Substitutions in a minibinder against a DUF5082 protein

A tyrosine sits among leucines, a phenylalanine and a methionine on the helical surface of our target, a DUF5082 domain-containing protein from Bacillaceae. Charged side chains border this nonpolar stretch, and a 72-residue minibinder with three helices lies along it.

Target sequence: MSAYLSYLYEQLRKKEEELEKLEAAKPKLEGIQQEFKAKITMCKDPELTADTFKGEHATDFDKIRTELKEEYKDLFDGQLEDVLNQIERRIEEIKEEIKSLKEQIAAEEARLAAEAKAAADAAAKAN

Starting binder: MSYIEKAKEKIEKLISAFEELKKGEIFENKPEQEKLQSILKKAEKIFYMFLANYYYENTGDKEIYEKILSQA

Modelled complex:
């Protein structure tokens, strides 16, 4: 196998391995994102009451719970959503790279086959 | 189960999923790796916020709230 062809096959193996890892990771992260979305009300649990102790701090408790809810929402709607979009773009990029590598391998194999045939034909004519 | 334990379970599950991605080194030296690290730091901060809120709401002690948050 030519050195160039061996290089192309090794690049293809690396890209296929990366794709497999991304495709396994994506549904895990999507599942976690949906679990966080479904539990956003957890940031407001338990419900505050007008007990003497909690009434003294009720405005603070409402404020710190609101701050927590905002950070929680940014995690799944902002940060995790951005990563999922990046993973999706990377998956599509790798698929195109794999397609290109397969085309390059096919072209190189055809070129080598044509060269071997030409050499064989030339040798036959010399005899 | 308390809301703290529920929050801990969800955050730990997210952290575990991201650590599996790091083991694969799939985003090593890529912009996506920095994003994943930022998400992990934010998830830890959110857990400390749950914990700080919980102890403040159950004790009335704002000093313990601030102390817990300072560790995030």
């Amino acid at each position: 196998m030519s050195a160039y062809l061996s290089y192309l096959y090794e690049q293809l193996r690396k890209k296929e391995e990366e794709l497999e890892k991304l495709e396994a990771a994506k549904p895990k992260l999507e599942g976690i994102q949906q679990e966080f979305k479904a539990k956003i009300t957890m940031c407001k649990d338990p419900e505050l009451t007008a007990d003497t102790f909690k009434g003294e701090h009720a405005t603070d408790f409402d404020k710190i719970r609101t701050e927590l809810k905002e950070e929680y929402k940014d995690l799944f709607d902002g940060q995790l959503e951005d990563v999922l979009n990046q993973i999706e773009r990377r998956i599509e990029e790798i698929k195109e790279e794999i397609k290109s590598l397969k085309e390059q391998i096919a072209a190189e194999e055809a070129r080598l086959a044509a060269e071997a045939k030409a050499a064989a034909d030339a040798a036959a004519k010399a005899n | 189960m308390s809301y703290i334990e529920k929050a801990k379970e969800k955050i730990e599950k997210l952290i575990s999923a991201f650590e599996e991605l790091k083991k694969g080194e799939i985003f090593e030296n890529k912009p996506e790796q920095e994003k994943l690290q930022s998400i992990l730091k934010k998830a830890e901060k959110i857990f400390y916020m749950f914990l700080a809120n919980y102890y403040y709401e159950n004790t009335g002690d704002k000093e313990i709230y601030e102390k817990i948050l300072s560790q995030a």

All structures and binding changes here come from computation, and none has been observed experimentally. Each mutant is compared with the working design, the best binder so far. Substitutions are always in the binder, and target residues are labelled as such.

1. Problem: Is predicted binding lost with E32→Q + I46→V + N58→A? Solution: Yes, it declines sharply. In the starting binder, E32 rests against target Q86, I46 against target E71, Y72 and L75, and N58 only grazes target F53. The mutant has no reliable bound structure, so its contacts cannot show which substitution is responsible. The starting binder remains the working design.

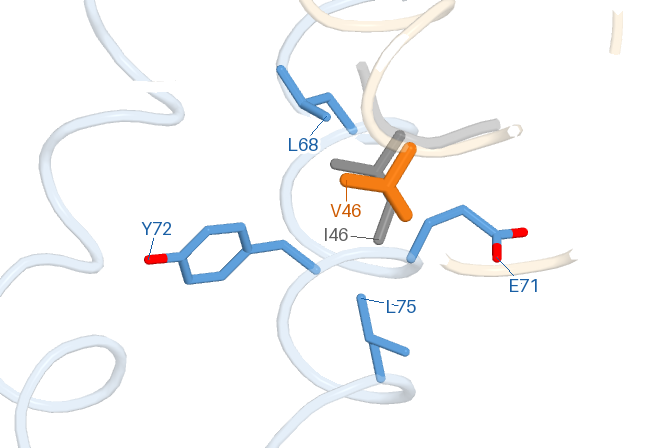
I46→V near target L68, E71, Y72 and L75, with the old side chain gray, the new one orange and target residues blue. In every panel, a dashed line is a polar contact in that particular model; the text follows the consensus of the predictions, so the two can differ.

2. Problem: Is the interaction likely to be reinforced by Y3→F + P31→E + I46→V? Solution: Yes, it is predicted to be reinforced. In helix 1, Y3 touches target D45, whereas F3 also reaches target M42 and P46, perhaps because a ring without a hydroxyl suits those nonpolar neighbours. V46 keeps the partners of I46, and position 31 makes no lasting contact in either form. No substitution earns sole credit, but valine at 46 is evidently tolerable. All three are carried forward.

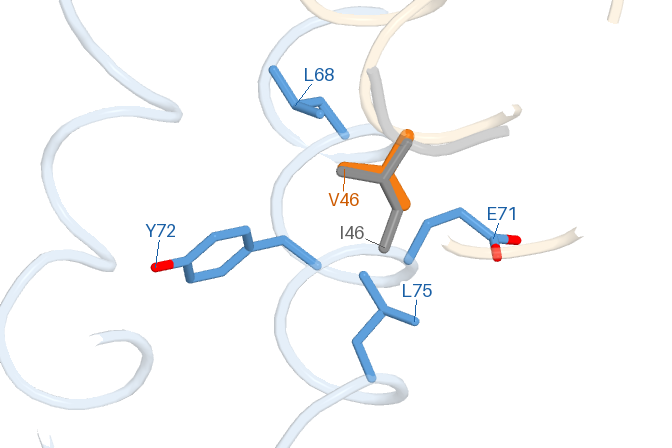
I46→V beside target L68, E71, Y72 and L75.

3. Problem: What is the expected effect of I11→T + F27→L + K62→Y? Solution: It is expected to diminish binding greatly. I11 lies against target F36, the loop residue F27 covers target Q86, I87 and R90, and K62 in helix 3 forms a salt bridge with target D60. Giving up nonpolar surface and a charge pair together may be too much, though the mutant cannot be placed reliably.

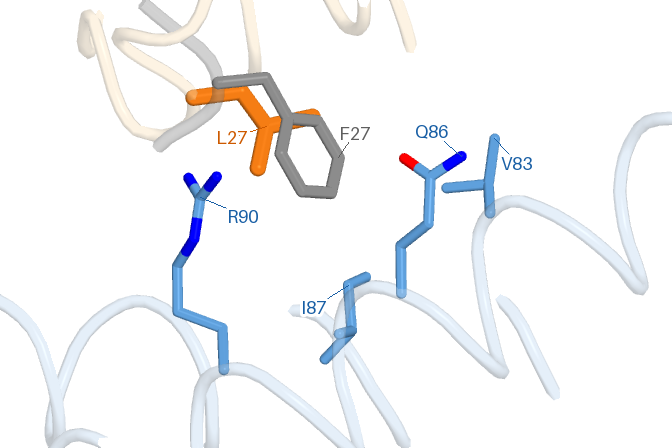
F27→L, laid onto the earlier design's pose, with target V83, Q86, I87 and R90.

4. Problem: Is modelled binding lost with F3→L + Y56→N + E57→D? Solution: Yes, it falls steeply, and no credible complex emerges. Late in helix 2, Y56 hydrogen-bonds to target H57 and D60 while lying against target F61 and I64, and E57 pairs with target R65. The shorter asparagine and aspartate may fall short of these partners, although the ring at position 3 is gone too.

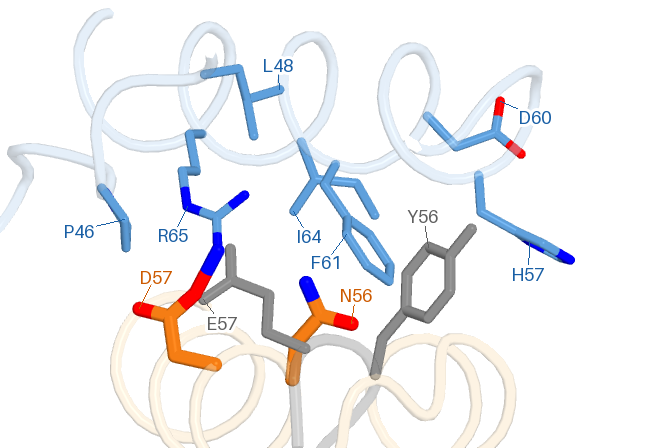
Y56→N + E57→D among target H57, D60, F61, I64 and R65.

5. Problem: Is F3→K + F27→L + F50→Y likely to reinforce the interaction? Solution: No, it is predicted to undermine it badly. F50, in helix 2, nestles among target M42, C43, L68 and Y72, where an added hydroxyl might be buried without a partner. Aromatic rings also disappear at 3 and 27, and without a trustworthy structure the causes cannot be separated.

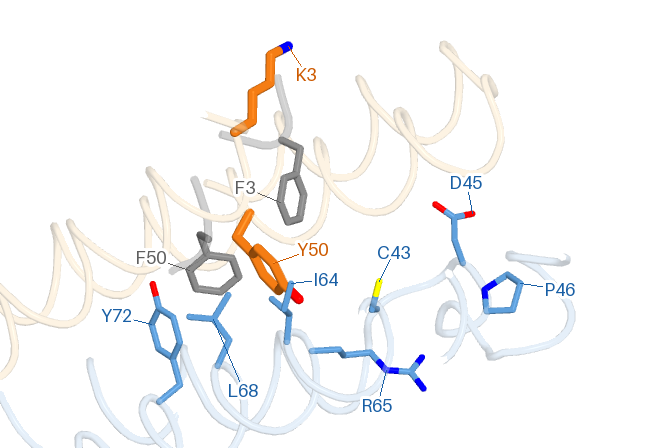
F50→Y + F3→K with target C43, D45, P46, L68 and Y72.

6. Problem: What should we expect of F3→I + I11→L + E20→Q? Solution: Binding is expected to be much weaker. F3 meets target M42, D45 and P46, I11 meets target F36, and E20 just brushes target K28. The substitutions are chemically mild, yet the mutant finds no convincing position. Side-chain shape may matter along helix 1, but the contacts do not explain so large a drop.

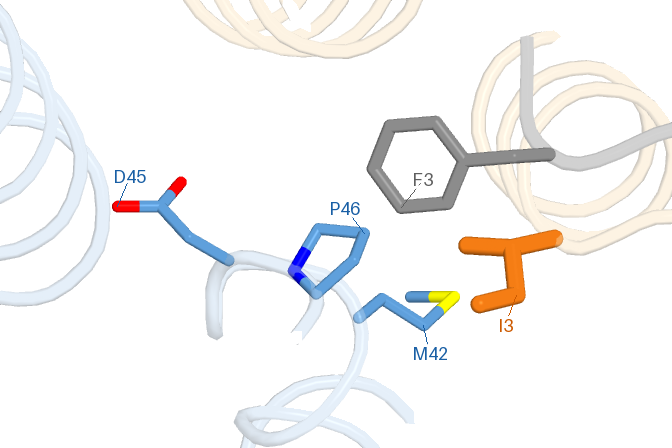
F3→I beside target M42, D45 and P46.

7. Problem: Is computed binding lost with F3→Y + K13→E + L14→A? Solution: Yes, it declines severely. L14 fits among target I32, F36, L75 and L80, and alanine would probably leave a hollow there. K13 pairs with target E35, so glutamate would turn attraction into repulsion. Position 3 simply regains its starting residue. These reasons are inferences, since the mutant's placement is uncertain.

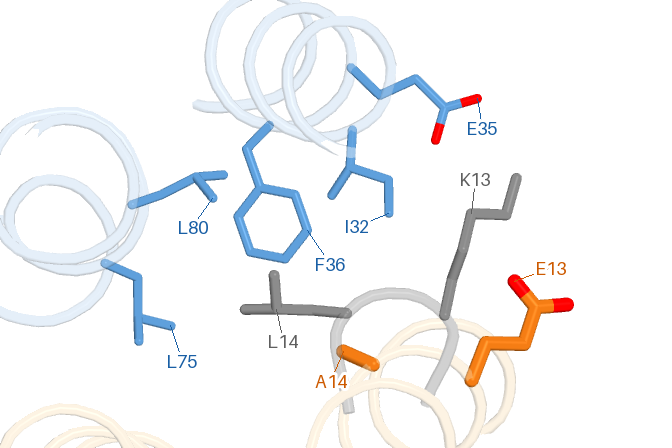
L14→A + K13→E, laid onto the earlier design's pose, with target I32, E35, F36, L75 and L80.

8. Problem: Is the interaction likely to be reinforced by F3→K + K10→L + G24→S? Solution: Yes, the prediction improves. K3 hydrogen-bonds to the backbone of target M42 and D45, despite sitting near the like charge of target R65. L10 keeps the contacts of K10 with target F36 and K39 and adds target E35 and Y72, plausibly because leucine suits aromatic neighbours. S24 skims target K21, where glycine has no steady contact. The three are carried forward as a group.

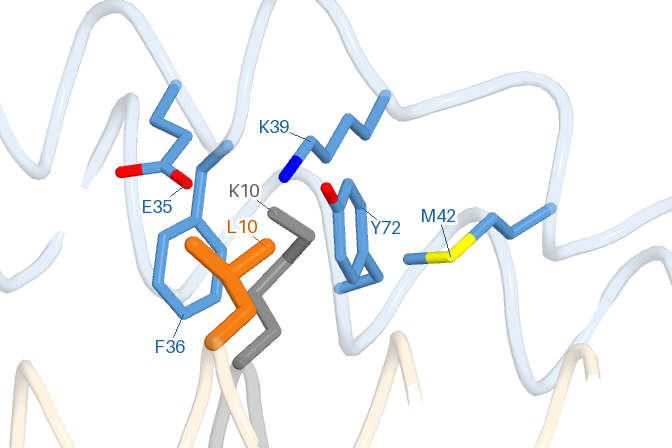
K10→L among target E35, F36, K39, M42 and Y72.

9. Problem: In short, what is the expected effect of L10→K + L21→D + K42→N? Solution: A large loss of binding is expected. The binder shifts to a different placement, with K10 pairing with target D45 and E47 instead of lying on target F36. D21, replacing a lightly engaged leucine, lands on target I32 and F36, near the like charge of target E35. N42 touches target L75 but lacks the lysine's salt bridges to target E71 and D74, which may help hold the earlier alignment.

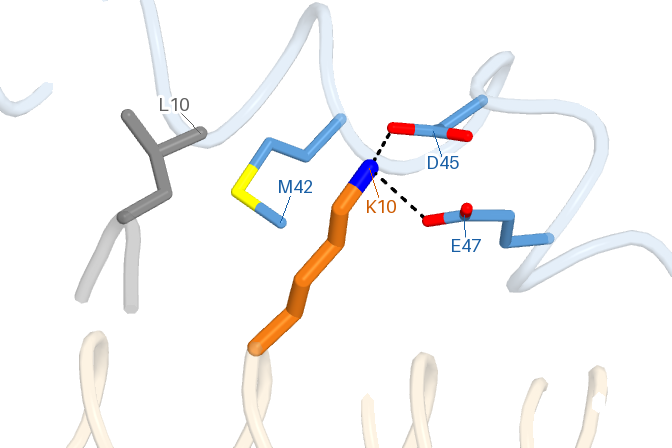
L10→K, with the old binder laid onto the new pose, near target M42, D45 and E47.

10. Problem: Is predicted binding lost with L10→Q + L21→V + V46→F? Solution: Yes, it declines. Q10 hydrogen-bonds to target K39 but leaves target Y72, and position 21 stays marginal. F46 keeps the valine's partners and extends to target M42, C43 and L68. Wider contact need not mean a better fit: the ring may crowd the patch that the binder's F50 already occupies.

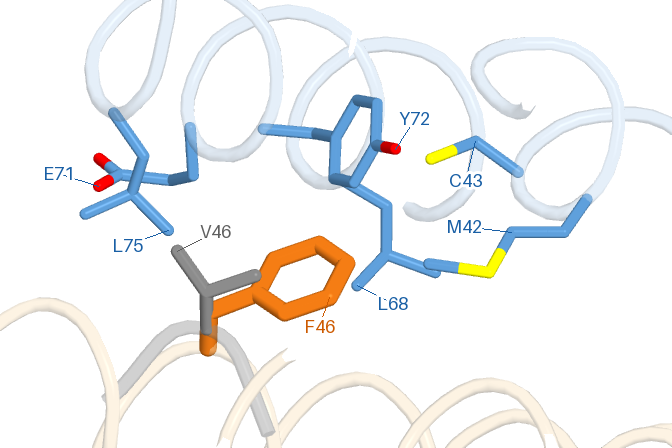
V46→F among target M42, C43, L68, E71, Y72 and L75.

11. Problem: Is L10→V + L21→Q + V46→R likely to strengthen the interaction? Solution: No, it is predicted to weaken it drastically, leaving no dependable bound structure. Arginine would bring bulk and charge to the spot where V46 meets target Y72 and L75, a cost that nearby target E71 may not repay. Valine at 10 might also reach target F36 less well than leucine.

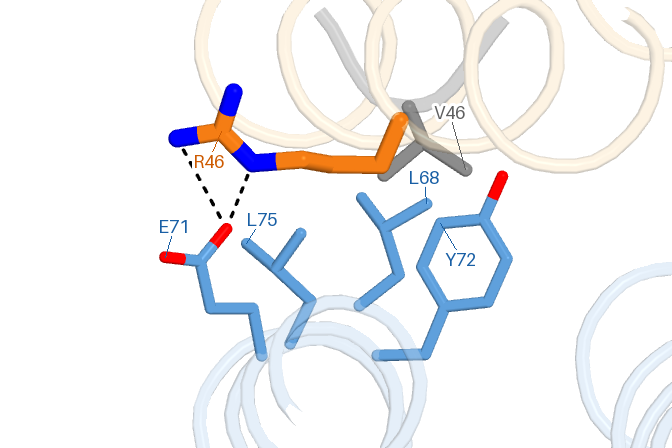
V46→R beside target L68, E71, Y72 and L75.

12. Problem: What effect is expected from K22→I + E57→S + I64→K? Solution: Essentially no effect on binding is expected. Binder positions 22 and 64 have no stable contact before or after. S57 trades a salt bridge with target R65 for a hydrogen bond to it, and touches target P46 instead of target F61. One polar link seems to stand in for another. The working design is unchanged.

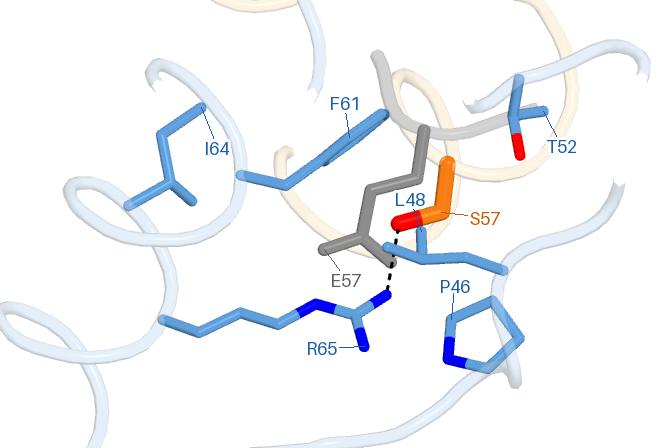
E57→S near target P46, L48, F61 and R65.

13. Problem: Is modelled binding lost with M49→Q? Solution: No, it is roughly preserved. M49, in helix 2, stretches across target E67, L68 and E71, while Q49 retains only target E71. Glutamine is nearly as long as methionine, and its polar tip is probably comfortable on this acidic edge. With no clear gain, M49 stays.

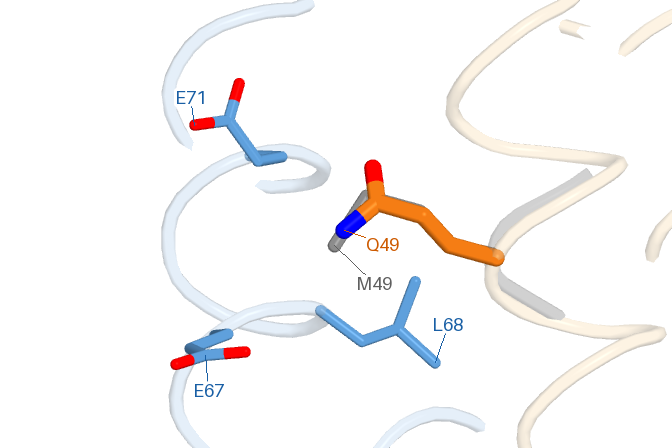
M49→Q beside target E67, L68 and E71.

14. Problem: Is the interaction likely to be reinforced by M49→N? Solution: No, it is predicted to be undermined. N49 touches only target L68, losing target E67 and E71, and farther away L14 slips from target L75. Since the tolerated glutamine carries the same amide, the likely trouble is asparagine's shorter reach or its poorer fit to a helix.

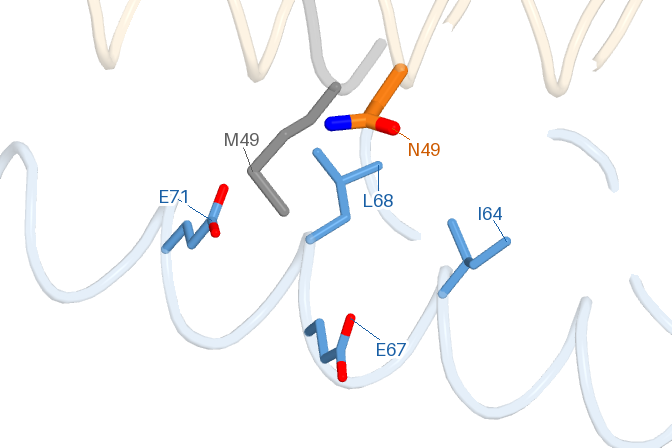
M49→N with target I64, E67, L68 and E71.

15. Problem: What is L21→S expected to do to binding? Solution: It is expected to make little difference. Near the end of helix 1, L21 only brushes target L29, V83 and I87, and S21 is just as lightly engaged with target A25. There seems to be little packing to lose, although the binder's F27 rearranges its contacts. The working design keeps L21.

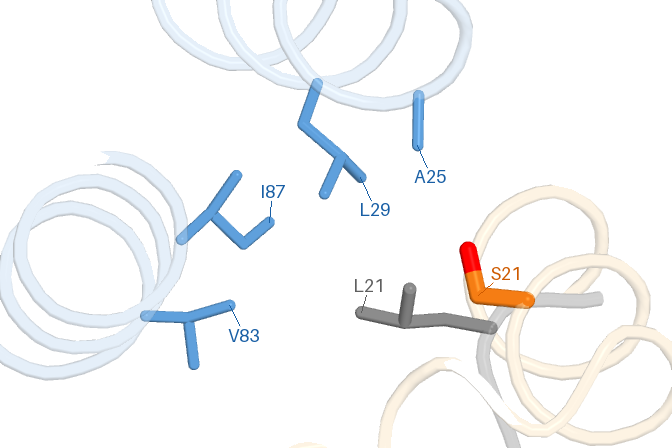
L21→S near target A25, L29, V83 and I87.

16. Problem: Is computed binding lost with F18→I? Solution: No, it is gained. F18 contacts target L29, L80 and V83, and I18 keeps only target L29. Meanwhile A17 settles against target L29, L21 against target I87, and E32 against target Q86, though K35 loses its salt bridge to target D82. The smaller side chain may let its neighbours sit closer. This lone substitution earns the credit and joins the working design.

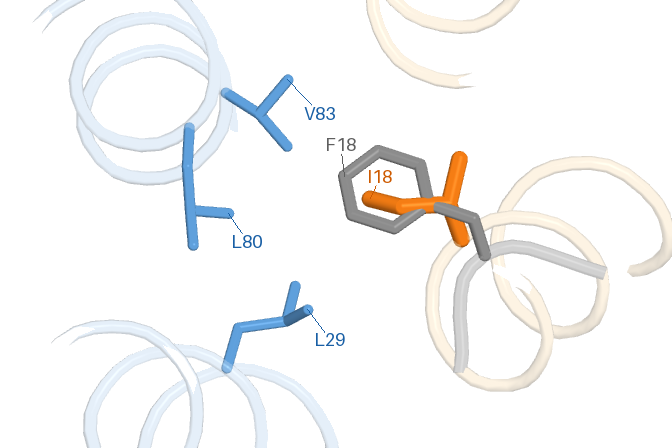
F18→I beside target L29, L80 and V83.

17. Problem: Is F27→L + E32→S + I39→V likely to reinforce the interaction? Solution: No, the prediction is left much as it is. L27 still covers target L22, I87 and R90. S32 gives up a salt bridge with target R90 but hydrogen-bonds to target Q86. V39 keeps target Q79 while withdrawing from target L75, L80 and V83. New polar links, including K35 with target D82, may offset the losses. The mutant is not adopted.

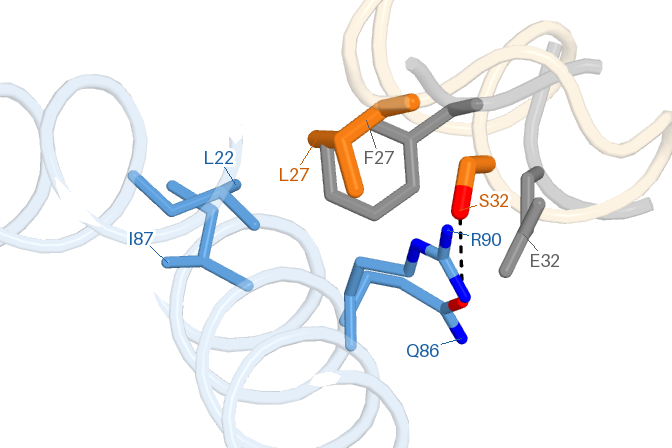
F27→L + E32→S with target L22, Q86, I87 and R90.

18. Problem: What is the expected effect of F27→L + I39→V + M49→I? Solution: Binding is expected to stay about level. L27 keeps only target R90, V39 only target Q79, and I49 holds target L68 and E71 but not target E67. All remain nonpolar, and K35 again pairs with target D82, which may compensate for the thinner packing. The working design stands.

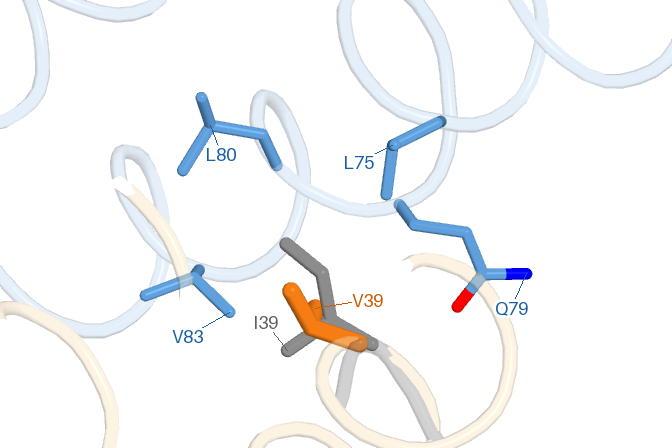
I39→V among target L75, Q79, L80 and V83.

19. Problem: Is predicted binding lost with K3→M + L14→K + V46→W? Solution: Yes, it drops a long way, and the binder cannot be placed with confidence. Lysine would put a charge where L14 meets target I32, F36, L75 and L80, and tryptophan is probably too large for the valine's space. Methionine also lacks the amino group that K3 can offer the target backbone. Any of these could contribute.

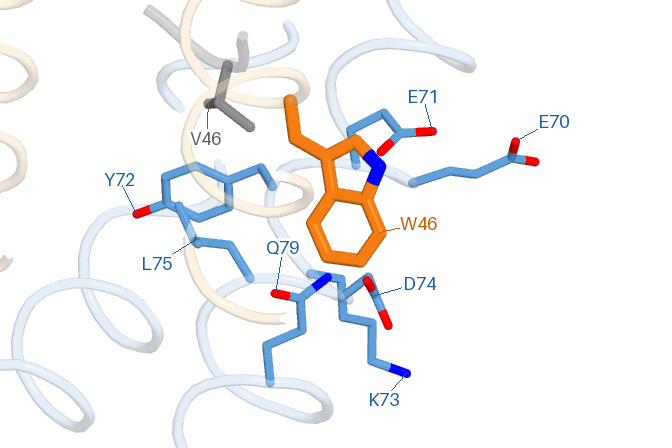
V46→W, laid onto the earlier design's pose, with target E71, Y72, D74 and L75.

The best design overall is mutant 16, which is predicted to bind far better than the start and has a confidently modelled interface. Relative to the starting binder it carries Y3→K + K10→L + F18→I + G24→S + P31→E + I46→V.

Final binder: MSKIEKAKELIEKLISAIEELKKSEIFENKEEQEKLQSILKKAEKVFYMFLANYYYENTGDKEIYEKILSQA

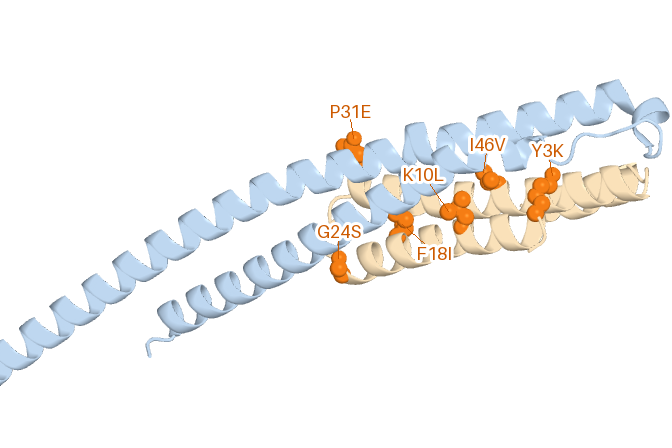
The whole final complex, with the target pale blue, the binder pale orange and side chains that differ from the start as orange spheres.

What does this target want? The predictions favor a nonpolar core of well-fitted side chains. In helix 1, L10, I11 and L14 gather around target F36, and isoleucine does better than phenylalanine at 18, beside target L29. In helix 2, a compact V46 lies on target Y72 and L75, with the aromatic F50 against target M42, C43 and L68.

Around that core, the favored design matches polar partners: K3 with the backbone of target M42 and D45, K13 with target E35, K42 with target E71 and D74, Y56 with target H57 and D60, and K62 with target D60. The predictions leave some freedom at the edges, accepting serine at 21, 32 or 57, leucine at 27, valine at 39, and glutamine or isoleucine at 49.

They disfavor asparagine at 49. They also argue against alanine or lysine at 14, bulky or charged residues at 46, tyrosine at 50, and removing the polar partners at 13, 42, 56 and 62, though each of these warnings rests on mutants with several substitutions at once.